The bacterial large ribosomal subunit protein uL13 poses a problem of mixed chemistry. The site considered here combines a strand with available backbone hydrogen-bonding groups, a leucine-rich patch running onto a helix, and a largely polar C-terminal tail. A binder must cover the nonpolar surface without leaving buried polar groups unpaired.

The target sequence is: MVKTAGILRVWHLLDCKEQTLGRLSTQIATLLIGKGKVDYTPHMDMGDFVVIINAKDIALTGNKLLDKQYSRHSGHPGGFRQESAGRLMERDPRKVIENAVRGMLPKNKLQDPRMSRLKVYQGKDHPHGEI

The starting antibody Fv is: VH: EVKLVESGGDLVKPGGSLKLSCAASGFDFEFFALSWVRQTPDKRLEWVATIKAFGTGTYYPDSVKGRFTISRDNAKNTLYLQMSSLKSEDTAMYYCARFVMIEGREEHYWGQGTTVTVSS VL: DIELTQSPSSLTVTAGEKVTMSCKSSQSIPPNDFGKINLTWYQQKPGQPPKLLIYWVSNRASGVPDRFTGSGSGRDFTLTISSVQAEDLAVYYCQNRRNGRTTFGAGTKLELK

The predicted pose of the binder on its target:
Amino acid sequence: MVKTAGILRVWHLLDCKEQTLGRLSTQIATLLIGKGKVDYTPHMDMGDFVVIINAKDIALTGNKLLDKQYSRHSGHPGGFRQESAGRLMERDPRKVIENAVRGMLPKNKLQDPRMSRLKVYQGKDHPHGEI
Amino acid sequence: EVKLVESGGDLVKPGGSLKLSCAASGFDFEFFALSWVRQTPDKRLEWVATIKAFGTGTYYPDSVKGRFTISRDNAKNTLYLQMSSLKSEDTAMYYCARFVMIEGREEHYWGQGTTVTVSS
Amino acid sequence: DIELTQSPSSLTVTAGEKVTMSCKSSQSIPPNDFGKINLTWYQQKPGQPPKLLIYWVSNRASGVPDRFTGSGSGRDFTLTISSVQAEDLAVYYCQNRRNGRTTFGAGTKLELK
């Protein structure tokens, strides 16, 4: 029996200014998974909270990242959409970061809890207090 | 056990430069924000600089902005404070500190400090 | 920036006495979305770095005796020592951290008669 109530989760703040998407997304994923912790166990959700500020300032590098296609569905007939990371960056830079991080997480029951601890903000302001 | 050990404090003349170091151990260094806080001879505590996780984001009060630069070497688990254009009011004990918000509590750690004296 | 004003600057009391000291902020310190106000008390003994005593206004740090009590809201915060012991001789500082910035009060020095 695993007791997640005894796991203490640290809050981290990362600033997107002067950061690239690939590097930052790897750092975020590491914190959300909790791999650096001494008692890390792959089947337990031991990851931390991650707050991202200034998402609008994240840099995309390399043709593969700029050309990467993202899909979305509006829930209506004909609602399927596909757009480049560059186009999505213009519309909602938070989604670019969220999608990149989601793609780096193991696809299992822990993915959604891990993503729920990722808090992404376009500018510097956020409601979580001093981190 | 979290450990922070400052070094590099010295006697310098006004207008001079000095680089302080803080050697860290007992935690995953690159994941945590770190700060410099100084204590002046009259025992007042003054925050000097903060650097966020991985080296993202730096913050300074107006009193040192433009003169001091906080940086970190994550491979060496070392925090730095580069000080320039030093003034007599920069004379202080300089502490390295880690202020961490954890779910349900805070944890704060301080080093023992290193002394900087600015006088002619 | 928030300024923190501590009073009194020093206190001289008899062992066993109740002590109250004040920290007033220049602006109201609002709670975050968890209901926590970032108002911290430190204890500093001679020759030592500051030691975390109280965080989030009223939460005692690990190992802090329950004779230490923090309270307050808005702009007005209080540290109380219900029965002062000899080992409590120190300077007490309040601190606020907000928007990447940190502010300390000037301190209250506690002495015994």

All structures and outcomes described here are model predictions, not experimental results. Numbering is sequential along each chain. Binder residues carry the prefix VH or VL, and unprefixed residues belong to the target.

Initially, VH M101 and VH E103 in CDR-H3 pair their backbones with W11 and R9. CDR-H1 and CDR-H2 cover the leucine patch, while CDR-L1 and CDR-L3 meet the tail. Each candidate is built from, and compared with, the best design so far, called the baseline.

The first candidate combines VH A53I, VL F34V and VL N99R. VH A53 grazes L13 and L14, VL F34 rests on W11, and VL N99 hydrogen-bonds through its backbone to E130. Applied to the baseline, the set is predicted to disfavor binding strongly. No reliable pose emerges, so crowding by isoleucine and lost aromatic packing remain only possible causes.

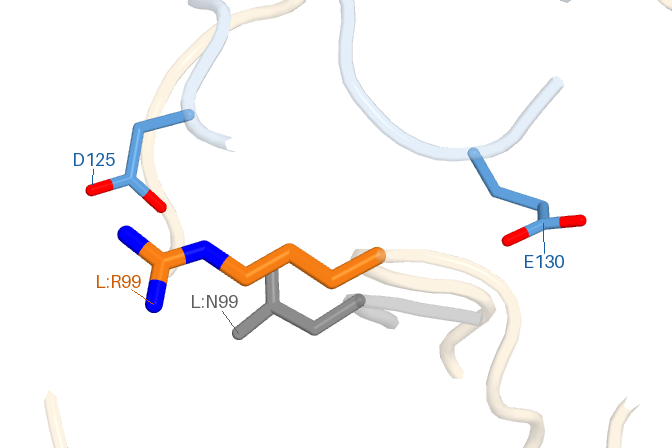
VL N99R near target D125 and E130, with the old side chain gray, the new one orange and target residues blue. Each close-up shows one of several predicted models, with close polar atoms joined by dashes; only those that persist from model to model count as bonds in the text.

VH T56R replaces a CDR-H2 threonine lying against L14 and Q19. Predicted affinity is severely compromised. The binder cannot be placed with confidence, perhaps because a long, charged side chain fits poorly beside the leucine patch.

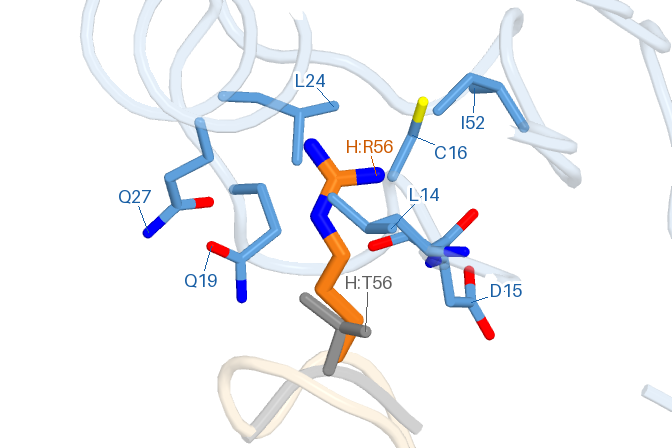
VH T56R laid onto the earlier pose, among target residues including L14, D15 and Q19.

VH I102L alters the CDR-H3 residue touching L8. For binding to the target, it is computed to be very harmful. The complex has no dependable pose, and the contacts do not explain why so conservative a change costs so much.

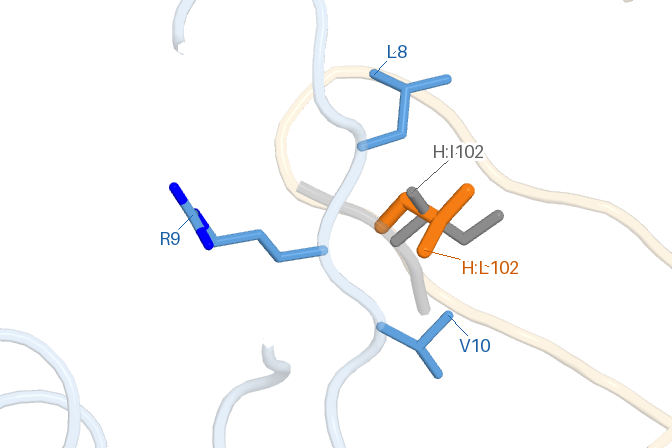
VH I102L laid onto the earlier pose, beside target L8, R9 and V10.

VH D28T changes a CDR-H1 aspartate that only brushes G36 and K37. In this variant, the modelled hold on the target is stronger, and it becomes the baseline. Threonine hydrogen-bonds to the G36 backbone, although VH M101 loses contact with I131. The likely advantage is that a hydroxyl can donate to a carbonyl, which a carboxylate cannot.

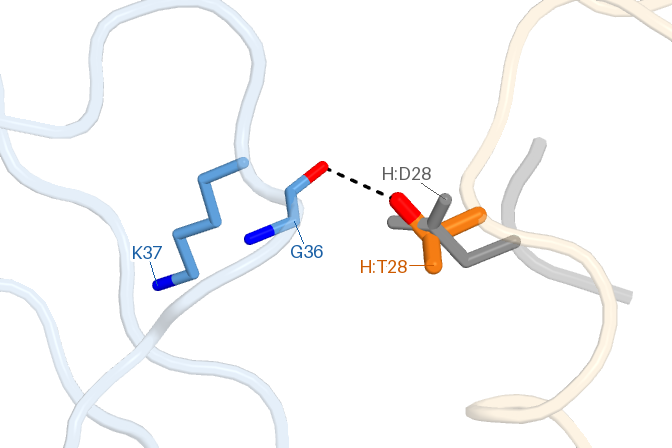
VH D28T beside target G36 and K37.

Next, VH G55E, at a glycine skirting Q19, accompanies VH E103P, at the residue that pairs with R9 and touches F49. If both are introduced, binding is expected to weaken greatly. No credible pose is found. Proline lacks an amide hydrogen and could disrupt the strand pairing, though losing the glycine may also matter.

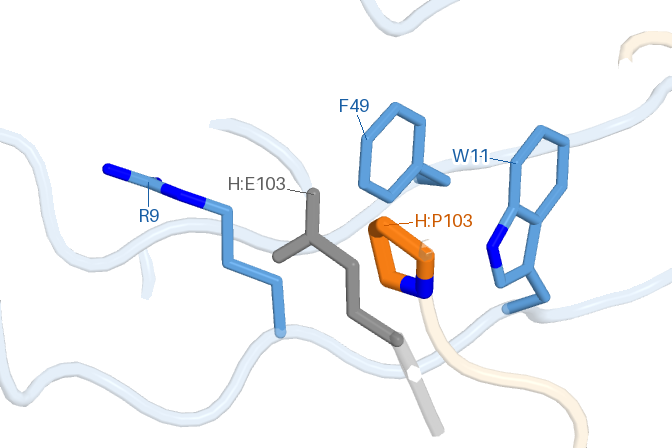
VH E103P with target R9, W11 and F49.

VL N32W and VL R97N both face the tail, where VL N32 contacts H128 and G129 and bonds to the H128 backbone, and VL R97 lies against E130. This variant is predicted to perform worse than the baseline. Both positions keep their packing and VH M101 regains I131, but the hydrogen bond disappears. That loss, or the removal of positive charge near E130, may be responsible.

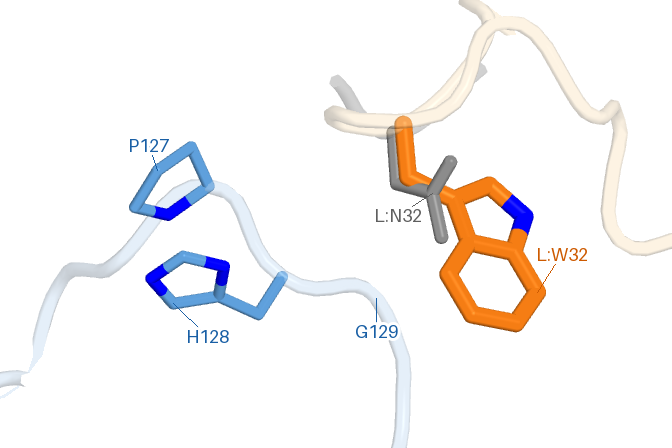
VL N32W with target P127, H128 and G129.

Another candidate joins VH F31G, VH E103G and VL D33E. VH F31 covers T30, L31 and K35 and bonds through its backbone to H12, VH E103 engages R9 and F49, and VL D33 bonds to P127 and H128. Together, the substitutions heavily disfavor predicted binding. The pose is unresolved. Plausibly, the glycines remove packing and loosen two loops at once.

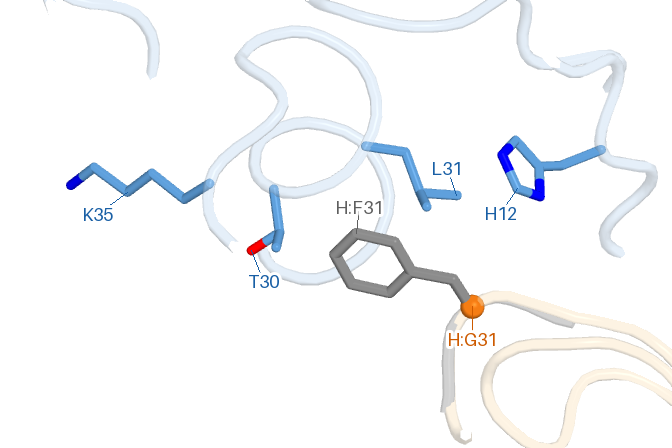
VH F31G laid onto the earlier pose, with target H12, T30, L31 and K35.

VL D33E is then tested alone, lengthening the aspartate that meets P127 and H128. Computed affinity is compromised. Glutamate preserves those contacts, but neighboring VL N32 loses its bond to the H128 backbone, suggesting that the extra methylene shifts the loop.

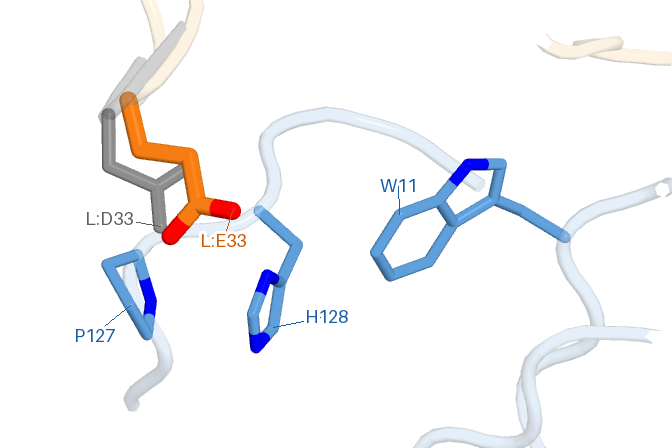
VL D33E with target W11, P127 and H128.

VL N32Y with VL R97H revisits the asparagine bonded to H128 and the arginine beside E130. For binding, the pair is predicted to be highly damaging. No trustworthy pose remains. As before, a ring replaces a small polar residue and the arginine is lost, and the two effects cannot be separated.

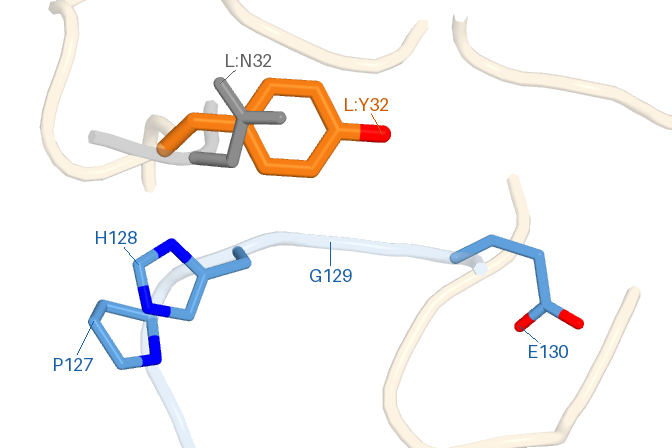
VL N32Y with target P127, H128, G129 and E130.

VH L34M, at a position without steady target contact, comes with VH K52L. The lysine touches L13, forms a salt bridge with E130 and bonds to the I131 backbone. The variant's predicted hold is stronger, and both substitutions are carried forward. VH L52 lies against L13 and L14, while VH M34 still makes no steady contact. The lysine's polar links vanish, VH E103 leaves F49, and VL N32 loses its bond and packing with H128. Nonpolar burial may outweigh these losses, although an internal effect of the methionine cannot be excluded.

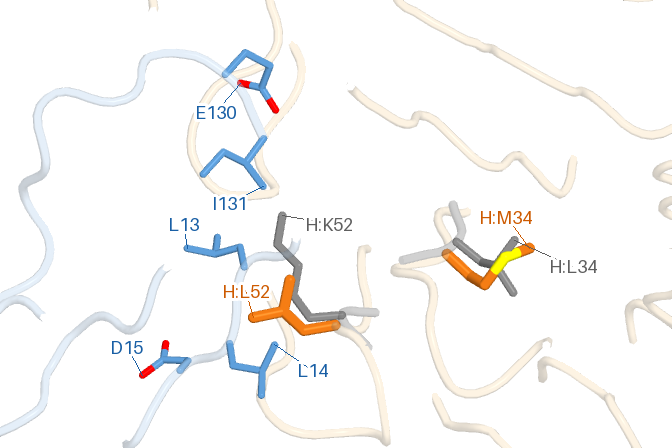
VH K52L and VH L34M, with target L13, L14, D15, E130 and I131.

VH F54I and VH R105P replace a ring seated on Q27 and L31 and an arginine just reaching L8. With both introduced, binding is expected to weaken sharply. Isoleucine meets L14 and Q27 but not L31, and proline makes no steady contact. Contacts form at the tail, yet VH T28 releases G36, and VH L52 and VH T56 leave L14. Either the missing ring or a stiffened CDR-H3 could cause this rearrangement.

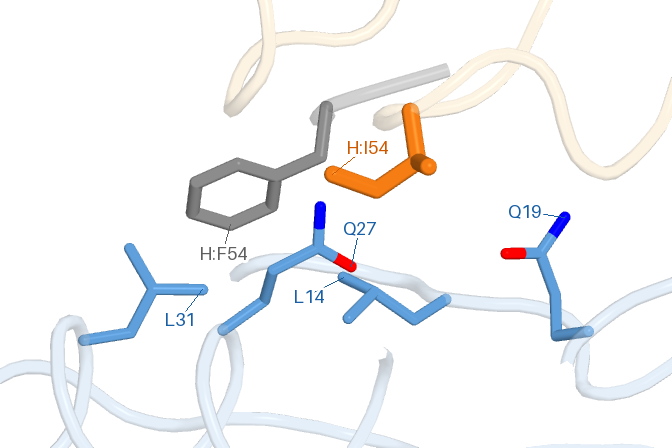
VH F54I with target L14, Q19, Q27 and L31.

VL N32D alters a residue that now only skims H128, G129 and E130. The variant is predicted to perform on par with the baseline and is not retained. Aspartate settles against H128 and G129, and VH T56 gains a bond to the D15 backbone. The cost of placing an acid near E130 may offset these gains.

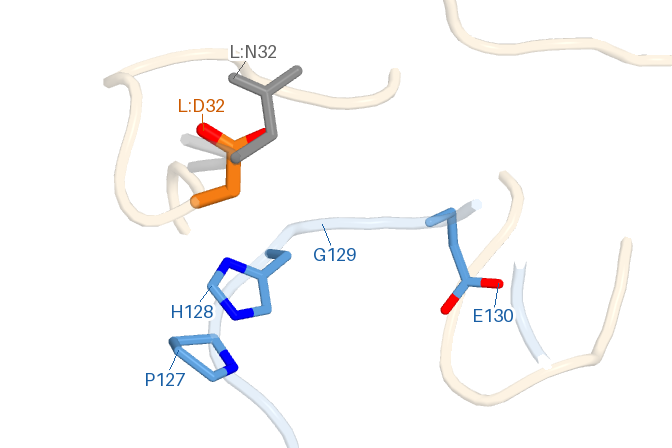
VL N32D with target P127, H128, G129 and E130.

VH F31L, VH I102Q and VH E103D change, respectively, the ring on T30, L31 and G36, the contact with L8, and the partner of R9. Applied to the baseline, they disfavor modelled binding. The backbone bonds to H12 and R9 survive and glutamine reaches L8 and V10, but leucine misses T30. Reduced coverage of the helix is one possible cause.

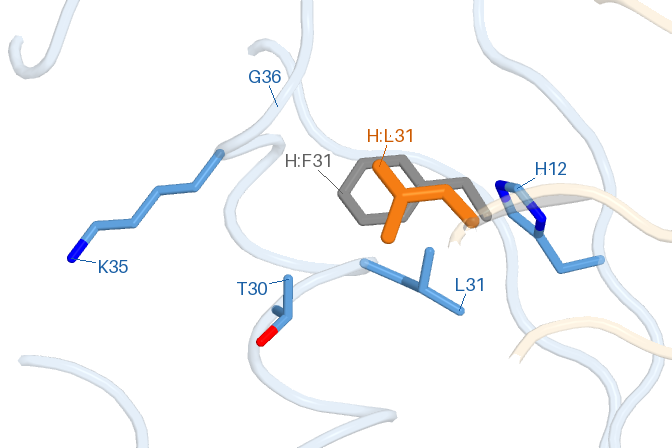
VH F31L with target H12, T30, L31, K35 and G36.

VL D33E returns on the current baseline, where the aspartate touches W11 and bonds to H128. Predicted affinity is essentially unaltered, and aspartate stays. Glutamate keeps both interactions but packs less against H128. The VL N32 bond that it previously disturbed is already absent, which may explain the different result.

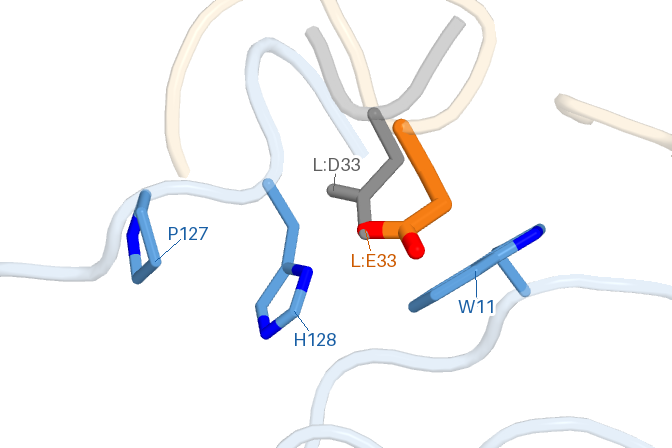
VL D33E beside target W11, P127 and H128.

VH I102A and VL R97E alter the residues resting on L8 and E130, respectively. For binding, the combination is computed to be very harmful. Alanine gives up L8, which VH R105 takes over, while the new glutamate sits close to E130. Repulsion between the acids is a likely contributor, though it is not tested alone.

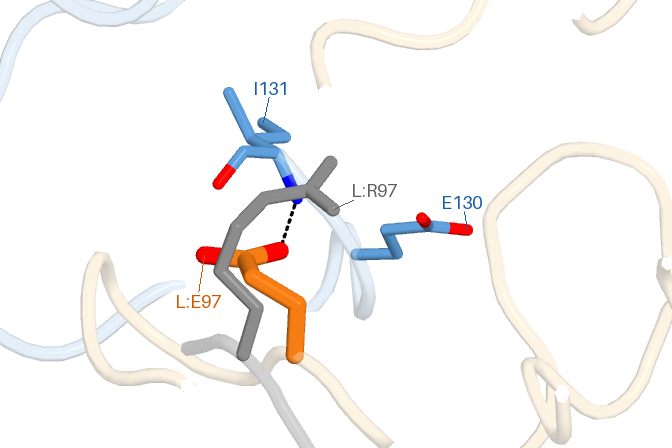
VL R97E with target E130 and I131.

VH I102G, VL N38S and VL N99T follow. VH I102 touches L8, VL N38 touches E130, and VL N99 bonds to H126 and, through its backbone, E130. The modelled hold is stronger, and all three enter the baseline. Serine keeps the E130 contact, and threonine keeps H126 while its backbone now pairs with I131. VH R105 covers L8, VH M101 regains I131, and VH F32 moves from V10 to H12. Glycine may let CDR-H3 resettle, but no single substitution can be credited.

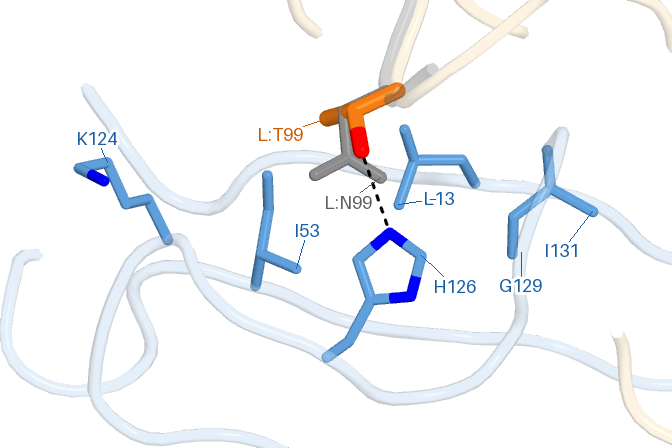
VL N99T among target residues including H126, G129 and I131.

VH F54L and VL G100V replace the ring on Q27 and L31 and a glycine lightly touching L13 and I131. If both are introduced, binding is expected to weaken drastically. No convincing pose results. Lost aromatic packing and crowding by valine are both plausible causes.

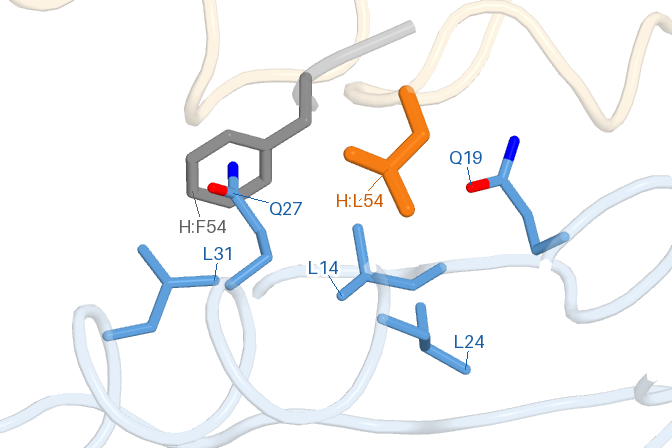
VH F54L with target L14, Q19, L24, Q27 and L31.

The best design therefore carries VH D28T, VH L34M, VH K52L, VH I102G, VL N38S and VL N99T. It is predicted to bind far better than the start, with a confidently modelled interface.

Its sequence is: VH: EVKLVESGGDLVKPGGSLKLSCAASGFTFEFFAMSWVRQTPDKRLEWVATILAFGTGTYYPDSVKGRFTISRDNAKNTLYLQMSSLKSEDTAMYYCARFVMGEGREEHYWGQGTTVTVSS VL: DIELTQSPSSLTVTAGEKVTMSCKSSQSIPPNDFGKISLTWYQQKPGQPPKLLIYWVSNRASGVPDRFTGSGSGRDFTLTISSVQAEDLAVYYCQNRRTGRTTFGAGTKLELK

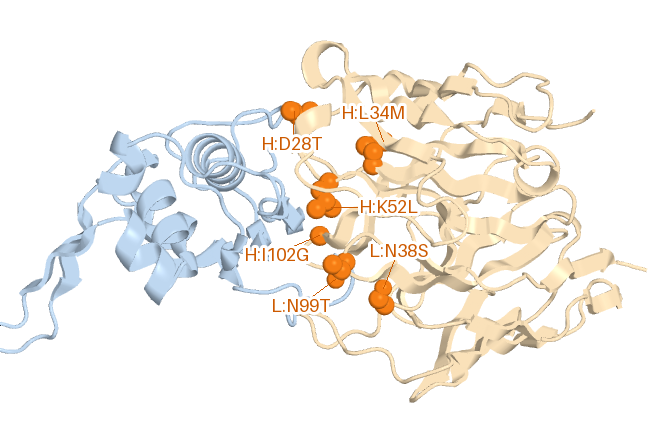
The final complex, with the target pale blue, the binder pale orange and side chains that differ from the start as orange spheres.

Overall, the predictions favor a binder that pairs with the R9 and W11 backbones through VH E103 and VH M101, and covers the helix with aromatic rings at VH F31 and VH F54. Around these, they favor a nonpolar VH L52 against L13 and L14, a compact VH T56, and a hydrogen-bond donor, VH T28, beside G36. At the tail, they favor small polar residues (VL N32, VL D33, VL S38 and VL T99), with positive VL R97 beside E130.

The predictions discourage arginine in place of VH T56 and leucine in place of VH I102, although glycine is accommodated at the latter position. They also argue against proline in the paired strand, rings replacing VL N32, and an acid replacing VL R97. Many of these preferences rest on combined substitutions and are correspondingly tentative.